The starting design is a 116-residue nanobody with no settled place on its target: the model cannot say with confidence how the two fit together. That target is a BppU N-terminal domain-containing protein from Halobacteria.

Target sequence: MCESFYLKSGDTAPVLEAVLLDENGESIDLNDAEVQFRLQEPRGGSPVLNDAATSFDANGGIVRYSWSEDEISELTGRFRADFIVDYPDGSQETFPNDGFHDVIITD

Starting nanobody: QLQLVESGGGLVQAGGSLRLSCTASGSTYVMGWFRQGPGKEREFVAYINLRSGKIYYADSVKGRFTISRDNAKNTLYLQMNSLKSEDTAVYYCAALLSKYQPLFVWGKGTRVTVSS

This is the structural model for those sequences.
């Protein structure tokens, strides 16, 4: 079970900045990789957001997602979030490896 | 309630050195430094994974900046050598309490100004 991230609908100031860690707690090398941020409703289905990460530092495994006004102003409720990394060899991983980030957007 | 307190910023001539300190009020999983220059987005500088001891640097500071720590004081240091005008920024200490937390906790920042 992952920890919850809270924000108000319409707030763009909080930037999601995370270090992507493997099961041993070591940072992921993101060189030549592509990273997507995914936000889904708890029951599954198509993502409500599936966008490229806003920026990242490949050597440190750091990823960032900045909310846009259009995105966040229309969202309220509980969501599941994760990051999807596409590696240059064609393989893919989803982070966190175990579970998801719980995102709660309130009025 | 983790609190991060930075110190050590100031005015320095190009080519000079400064050492920044960050003291954490509790245990952290990752600690490090970011910076934000005038009119720029905040950028990664360096961090340490406190479990493994591995240290990561941005390419722009590698070889000039060094992270170290004093575990007894819960304090992280950033030694900045061979400073350049482009190093002028507010430097922020940042920490992650666990690998499951999506948000960094941030300090208030300490200003570094590098003059020519």
């Amino acid at each position: 079970m992952c920890e919850s991230f809270y924000l108000k609908s319409g707030d763009t100031a909080p930037v999601l900045e995370a270090v992507l860690l493997d099961e041993n707690g070591e940072s992921i090398d993101l060189n030549d990789a592509e990273v997507q941020f995914r936000l889904q409703e708890p029951r599954g289905g198509s993502p409500v957001l599936n966008d490229a990460a806003t920026s990242f530092d490949a050597n440190g495994g750091i990823v960032r997602y900045s909310w846009s006004e259009d995105e966040i102003s229309e969202l309220t409720g509980r969501f599941r979030a994760d990051f999807i990394v596409d590696y240059p060899d064609g393989s893919q991983e989803t982070f966190p490896n175990d579970g998801f980030h719980d995102v709660i957007i309130t009025d | 309630q983790l609190q991060l307190v930075e110190s050590g910023g100031g005015l320095v001539q190009a080519g000079g050195s400064l050492r920044l300190s960050c003291t954490a009020s509790g245990s952290t999983y990752v600690m490090g430094w970011f910076r934000q220059g005038p009119g720029k987005e905040r950028e990664f500088v360096a961090y340490i994974n406190l479990r493994s001891g591995k240290i990561y640097y941005a390419d722009s500071v590698k070889g000039r900046f060094t992270i170290s720590r004093d575990n007894a004081k819960n304090t992280l240091y950033l030694q900045m050598n061979s400073l350049k005008s482009e190093d002028t920024a507010v430097y922020y200490c940042a920490a992650l309490l666990s690998k499951y937390q999506p948000l960094f906790v941030w300090g208030k920042g300490t200003r570094v100004t590098v003059s020519s």

Nothing here is measured in a lab; the structures and all effects on binding are computed. Each trial makes replacements in the incumbent, the best binder so far, and is judged against it. Residues are numbered sequentially along each chain, not by an antibody scheme.

Is the variant with Tyr29→Arg, Tyr47→Phe and Tyr100→Phe expected to keep, gain or lose binding? Prediction: likely to lose binding. Two binder tyrosines give up their hydroxyl groups and a third becomes a flexible, positive side chain. Neither design docks convincingly, so no contact explains the loss.

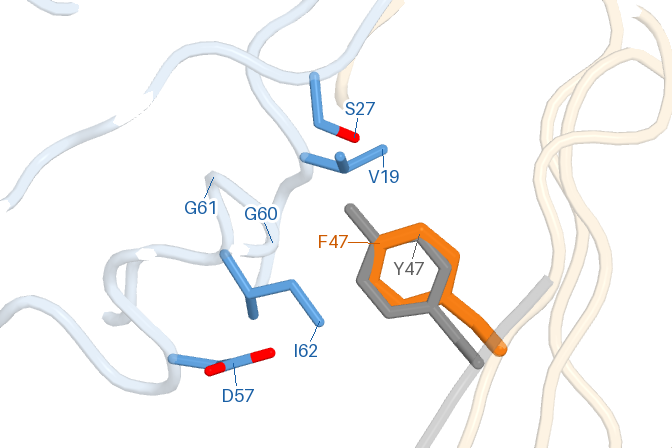
Binder Tyr47→Phe with target Val19, Ser27, Gly60 and Ile62, showing the old side chain in gray, the new one in orange and target residues in blue. The close-ups each come from a single predicted structure, whose polar contacts are dashed; the description keeps to bonds found in a majority of the models.

What do Leu96→Met, Pro102→Arg and Leu103→Tyr do to the modelled strength of the complex? Prediction: they weaken it. The binder's long third loop trades a rigid proline for a charged residue and gains an aromatic ring. Its placement stays uncertain, and the blame cannot be divided among the three.

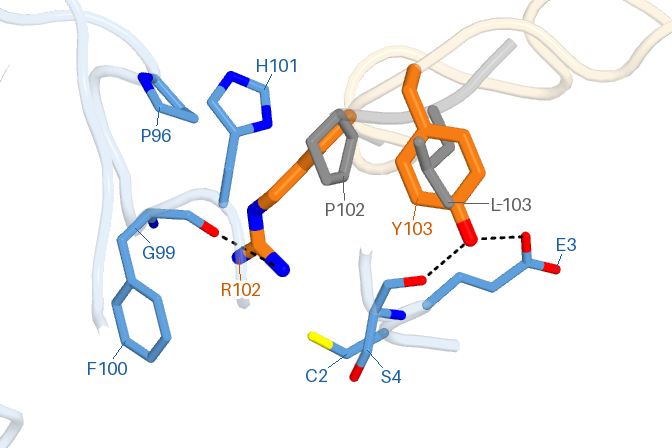
Binder Pro102→Arg and Leu103→Tyr with target Glu3, Pro96 and His101, the old binder laid onto the new pose.

Judge the Lys99→Arg variant: does predicted binding drop? Prediction: no, it holds steady. The replacement keeps a positive charge at the end of a long side chain, and neither version has reliable contacts to compare.

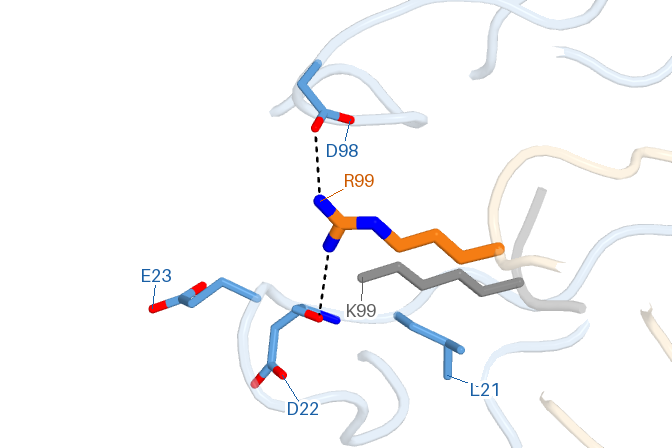
Binder Lys99→Arg with target Leu21, Asp22, Glu23 and Asp98.

Would Tyr47→Val, Tyr56→Phe and Phe104→Tyr disrupt binding in the model? Prediction: yes, binding suffers. The binder loses a ring at position 47 and a hydroxyl at 56, and gains a hydroxyl at 104. Without a trustworthy arrangement of the two proteins, the cause remains open.

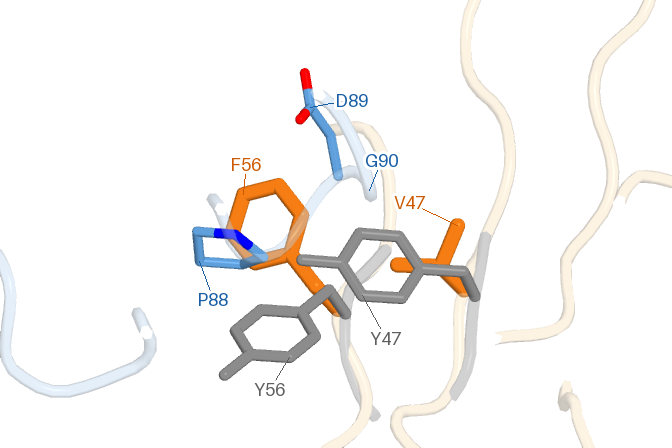
Binder Tyr56→Phe and Tyr47→Val with target Pro88, Asp89 and Gly90, the old binder overlaid on the new pose.

Is Tyr29→Gln with Ser52→Ala and Tyr56→His something I'd regret ordering? Prediction: not really; binding is about unchanged. Two binder tyrosines become smaller polar residues and a serine loses its hydroxyl, but the nanobody still finds no definite site.

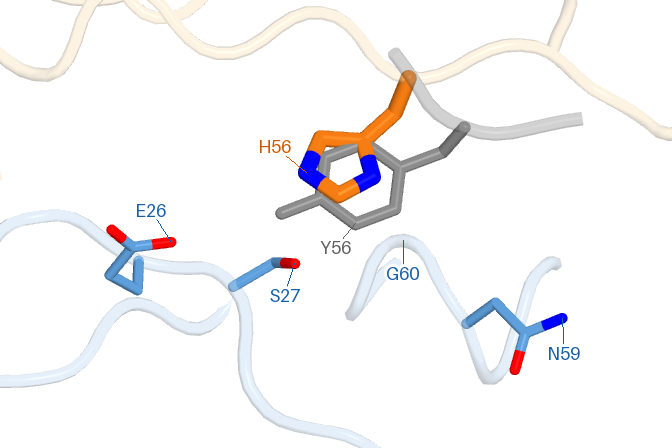
Binder Tyr56→His with target Glu26, Ser27, Asn59 and Gly60.

Should we expect Tyr29→Leu with Phe104→Arg to keep, gain or lose binding? Prediction: likely to lose it. Both replacements remove an aromatic ring from the binder, and one adds a charge. Lost hydrophobic surface could matter, though there are no dependable contacts to test that idea against.

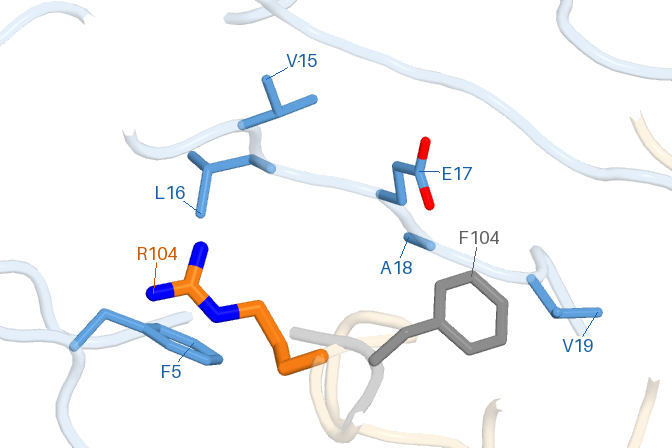
Binder Phe104→Arg with target Phe5, Leu16, Glu17 and Val19.

What does Tyr100→Met do to the computed strength of the complex? Prediction: nothing notable. A flexible, sulfur-containing side chain does about as well as the ring, in a binder whose position on the target remains unresolved.

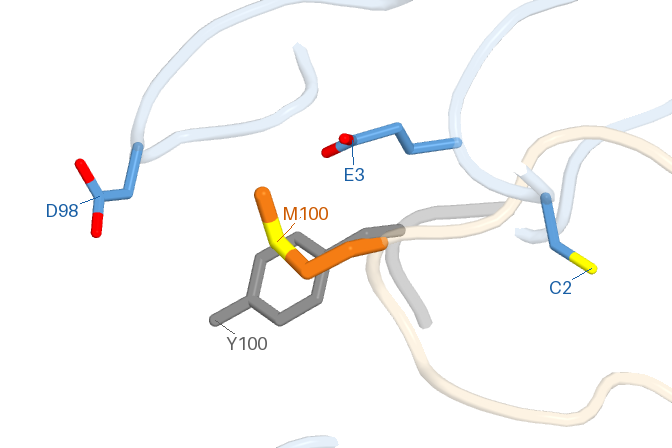
Binder Tyr100→Met with target Cys2, Glu3 and Asp98.

Judge Pro102→Tyr: does modelled binding drop? Prediction: no, it stays about level. Contacts do emerge where none could be assigned before. Binder Tyr102 forms a backbone-to-backbone hydrogen bond with target Val19 and rests against target Leu21, Pro96 and His101. Unlike proline, tyrosine has a backbone NH to donate, which may allow that pairing. Even so, these contacts are not enough to displace the incumbent.

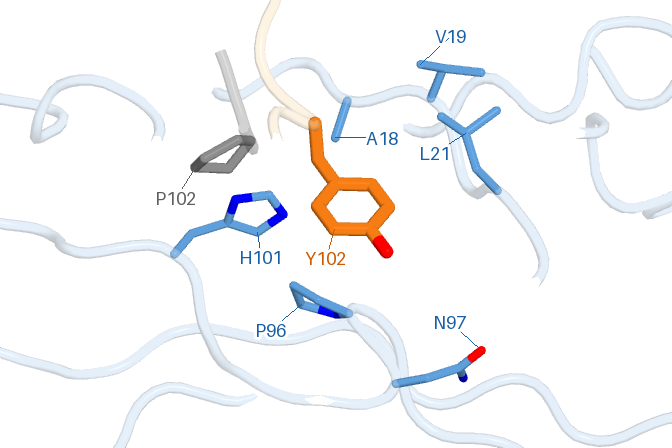
Binder Pro102→Tyr with target Val19, Leu21, Pro96 and His101, the old binder laid onto the new pose.

Would Tyr100→Thr disrupt predicted binding? Prediction: no, binding looks undisturbed. The binder's tyrosine has no reliable placement, and the smaller threonine only grazes target Pro96. Together with the methionine trial, this suggests that the starting design gets little from a ring here.

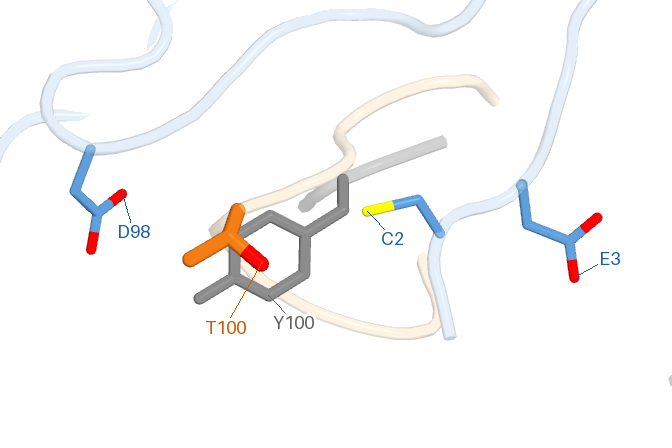
Binder Tyr100→Thr with target Cys2, Glu3 and Asp98.

Would I regret ordering Tyr47→Val with Leu103→Arg? Prediction: probably; binding gets worse. One binder side chain shrinks and another turns from greasy to charged. The docking is too uncertain to say which matters, and the starting design remains the incumbent.

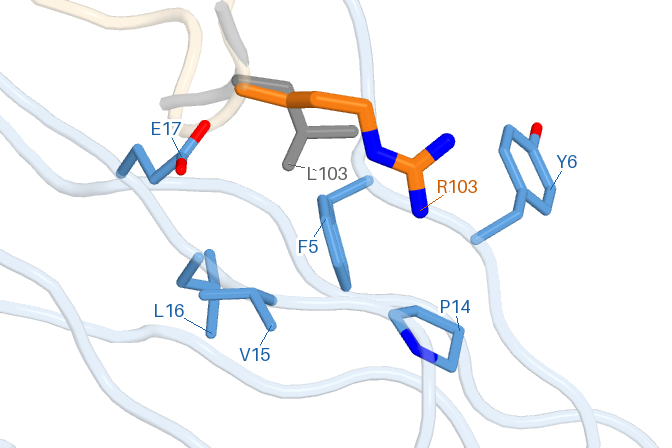
Binder Leu103→Arg with target Phe5, Val15, Leu16 and Glu17.

Is Asn49→His expected to keep, gain or lose binding? Prediction: likely to keep it. Both the amide and the imidazole ring can donate and accept hydrogen bonds, but neither gives the binder a clear position on the target.

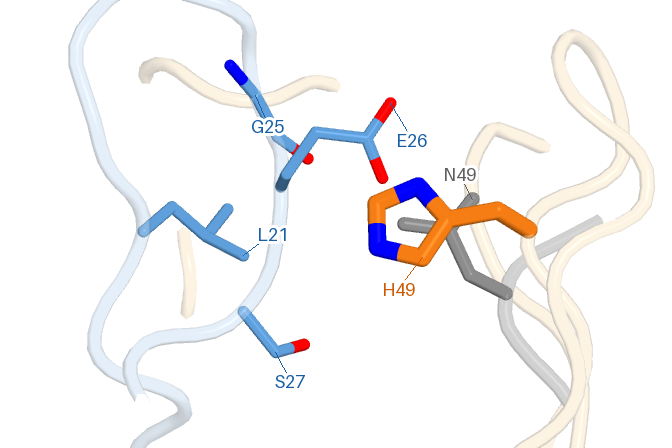
Binder Asn49→His with target Leu21, Gly25, Glu26 and Ser27.

What do Lys54→Val and Leu103→Val do to the modelled strength of the complex? Prediction: little either way. The binder sheds a positive charge and shortens a hydrophobic side chain, with no well-defined interface before or after.

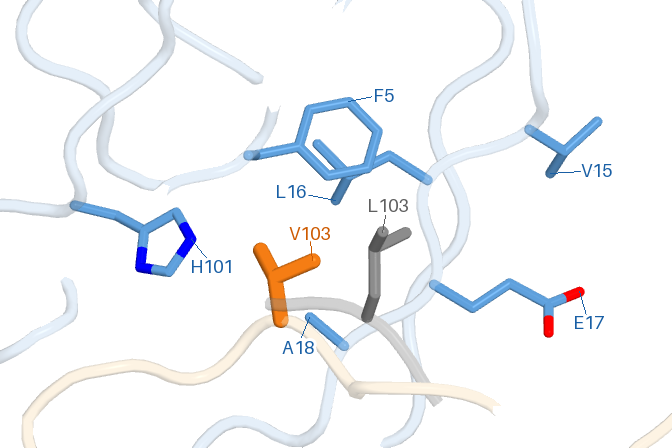
Binder Leu103→Val with target Phe5, Leu16 and His101.

Judge Pro102→Gln: does computed binding drop? Prediction: no, it climbs sharply. The previously unplaced binder now has a defined interface. Its Gln102 pairs backbone to backbone with target Val19, nestles against target Leu20, Leu21 and Pro96, and hydrogen-bonds to the backbone of Leu21.

Freeing the backbone NH is probably only part of the explanation, since tyrosine makes the same Val19 bond without a gain. The likelier distinction is glutamine's slender side chain, which can lie along hydrophobic neighbors while its amide tip reaches the target's backbone. This variant becomes the incumbent.

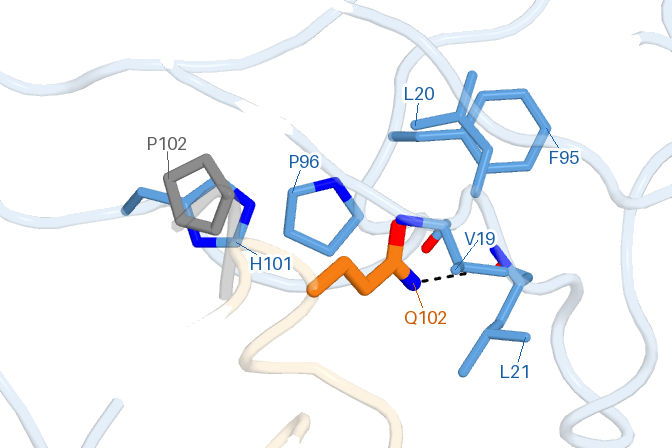
Binder Pro102→Gln with target Val19, Leu20, Leu21 and Pro96, the old binder overlaid on the new pose.

Would Leu96→Val, Gln102→Met and Leu103→Lys disrupt binding in the model? Prediction: yes, severely. Binder Met102 pairs with the backbone of target Glu17 instead of Val19, and the bond to target Leu21 is gone. It sits against target Phe5, Leu16, Phe83 and His101, largely the patch that binder Leu103 occupies in the incumbent. Binder Lys103 merely brushes target Glu17, and Val96 keeps little of leucine's contact with target Val19.

Elsewhere, binder Tyr29, Phe34 and Arg42 lose contacts while Tyr56 and Lys99 gain some. The loop appears to slip along the target strand, perhaps because methionine lacks the anchoring amide and suits the hydrophobic patch better than lysine does. No single replacement is isolated, and none is kept.

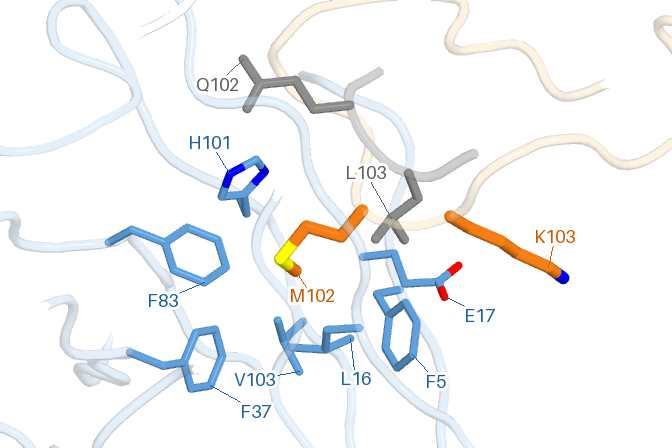
Binder Gln102→Met and Leu103→Lys with target Phe5, Leu16, Glu17, Phe83 and His101, the old binder laid onto the new pose.

Is Tyr47→Arg with Leu97→Gly an order I'd regret? Prediction: probably; binding gets much worse. In the incumbent, binder Tyr47 lies against target Val19, Gly60 and Ile62 and hydrogen-bonds to Ser27 and the Gly60 backbone, while binder Leu97 leans on target Glu3. The variant can no longer be placed with confidence. Arginine is plausibly a poor substitute for that ring and hydroxyl, and glycine may loosen the loop, but their effects cannot be separated. The incumbent stays.

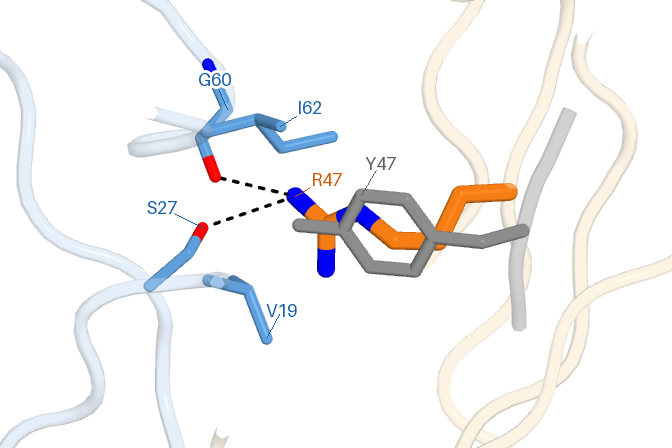
Binder Tyr47→Arg with target Val19, Ser27, Gly60 and Ile62.

Should Gln101→Tyr with Leu103→Ile be expected to keep, gain or lose binding? Prediction: likely to gain binding. Binder position 101 gives up a hydrogen bond to the backbone of target Glu3 and instead lays a ring against Glu3 and Ser4. Binder Ile103 retains leucine's contacts with target Phe5 and His101 but exchanges Phe83 for Leu16. Binder Tyr56 also settles against target Ser27. Isoleucine branches closer to the backbone and may fit this hydrophobic patch better, though either replacement could supply the gain. Both pass into the new incumbent.

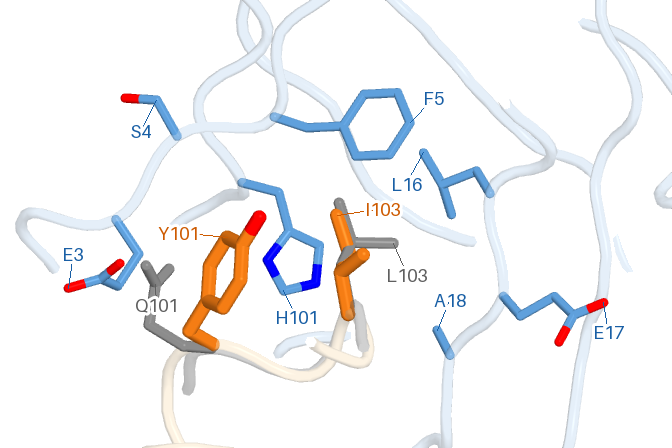
Binder Leu103→Ile and Gln101→Tyr with target Glu3, Ser4, Phe5, Leu16 and His101.

What do Asn49→Ser and Tyr100→Asp do to the computed strength of the complex? Prediction: they weaken it. Binder Asn49 hydrogen-bonds to the backbone of target Gly25, which the shorter serine hardly reaches. Binder Tyr100 only skims target Pro96, Asp98 and His101, whereas aspartate puts a negative charge close to that of Asp98. Binder Lys99 also trades its hydrogen bond to the target's Glu23 backbone for simple packing. Lost bonds and charge repulsion could together outweigh the new contacts that binder Lys54 and Tyr56 make with target Glu26 and Ser27. Neither replacement is kept.

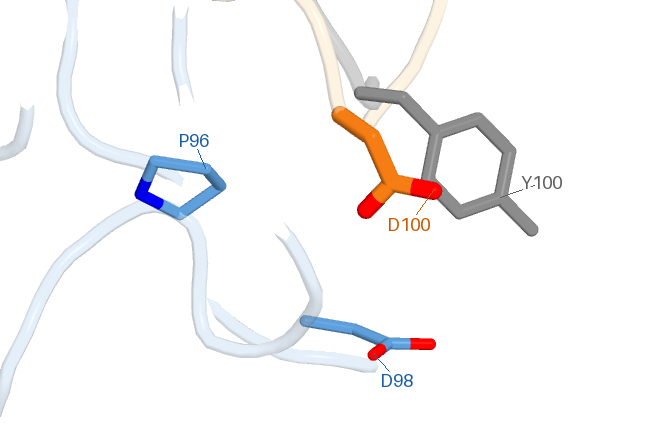
Binder Tyr100→Asp with target Pro96 and Asp98.

Judge the variant with Lys54→Arg, Leu96→Thr and Tyr101→Gln: does predicted binding drop? Prediction: no, it climbs. Where binder Lys54 scarcely meets target Glu26, Arg54 forms a salt bridge, and binder Ser52 adds a hydrogen bond to the same glutamate. Binder Thr96 largely gives up leucine's contact with target Val19, while binder Val30 now packs against Val19 and Leu21. The restored Gln101 touches target Cys2 in place of Glu3 and Ser4. Arginine's reach and broad charged tip offer a plausible explanation, but the credit belongs to the set, and all three are carried forward.

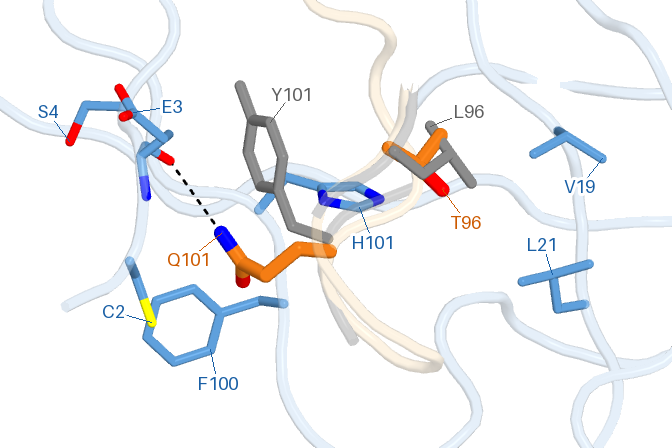
Binder Tyr101→Gln and Leu96→Thr with target Cys2, Glu3, Ser4, Val19 and Leu21.

That variant is the best design overall, with a confidently modelled interface and far better predicted binding than the start. Its net replacements are Lys54→Arg, Leu96→Thr, Pro102→Gln and Leu103→Ile.

Final nanobody: QLQLVESGGGLVQAGGSLRLSCTASGSTYVMGWFRQGPGKEREFVAYINLRSGRIYYADSVKGRFTISRDNAKNTLYLQMNSLKSEDTAVYYCAATLSKYQQIFVWGKGTRVTVSS

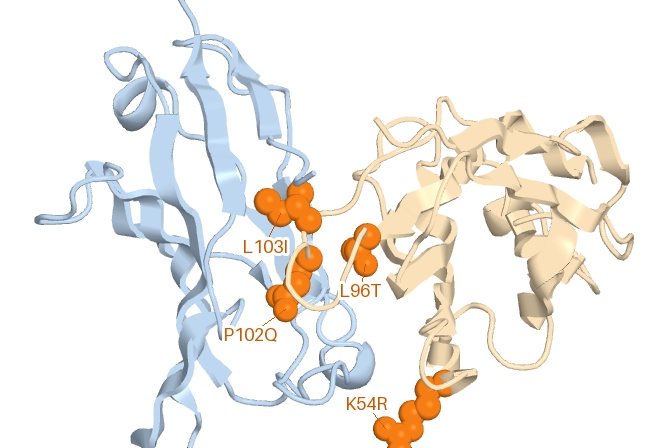
The whole final complex, with the target in pale blue, the binder in pale orange and side chains that differ from the start as orange spheres.

Above all, the predictions favor a binder loop that pairs with the target's strand, through backbone bonds from binder Gln102 to target Val19 and from binder Phe104 to target Glu17. Glutamine at 102 has the clearest support, as the only replacement to bring a gain on its own. Beside it, the favored design has a branched hydrophobic residue at 103 against target Leu16 and His101, and an aromatic ring at 104 against target Val19 and Ile62.

Around that core, the models favor a binder tyrosine at 47 that both packs and hydrogen-bonds, and a polar side chain at 49 long enough to reach target Gly25. Complementary charges complete the interface: binder Arg54 meets target Glu26, binder Arg42 meets target Glu17, and binder Glu41 meets target Arg64. These preferences are less certain, because they rest on grouped replacements or on contacts alone.

The predictions argue against proline or tyrosine in place of the binder's Gln102. With the same caution about grouped replacements, they also disfavor giving up Tyr47, putting positive charges at the hydrophobic positions 103 and 104, and placing an acid at binder position 100 beside target Asp98.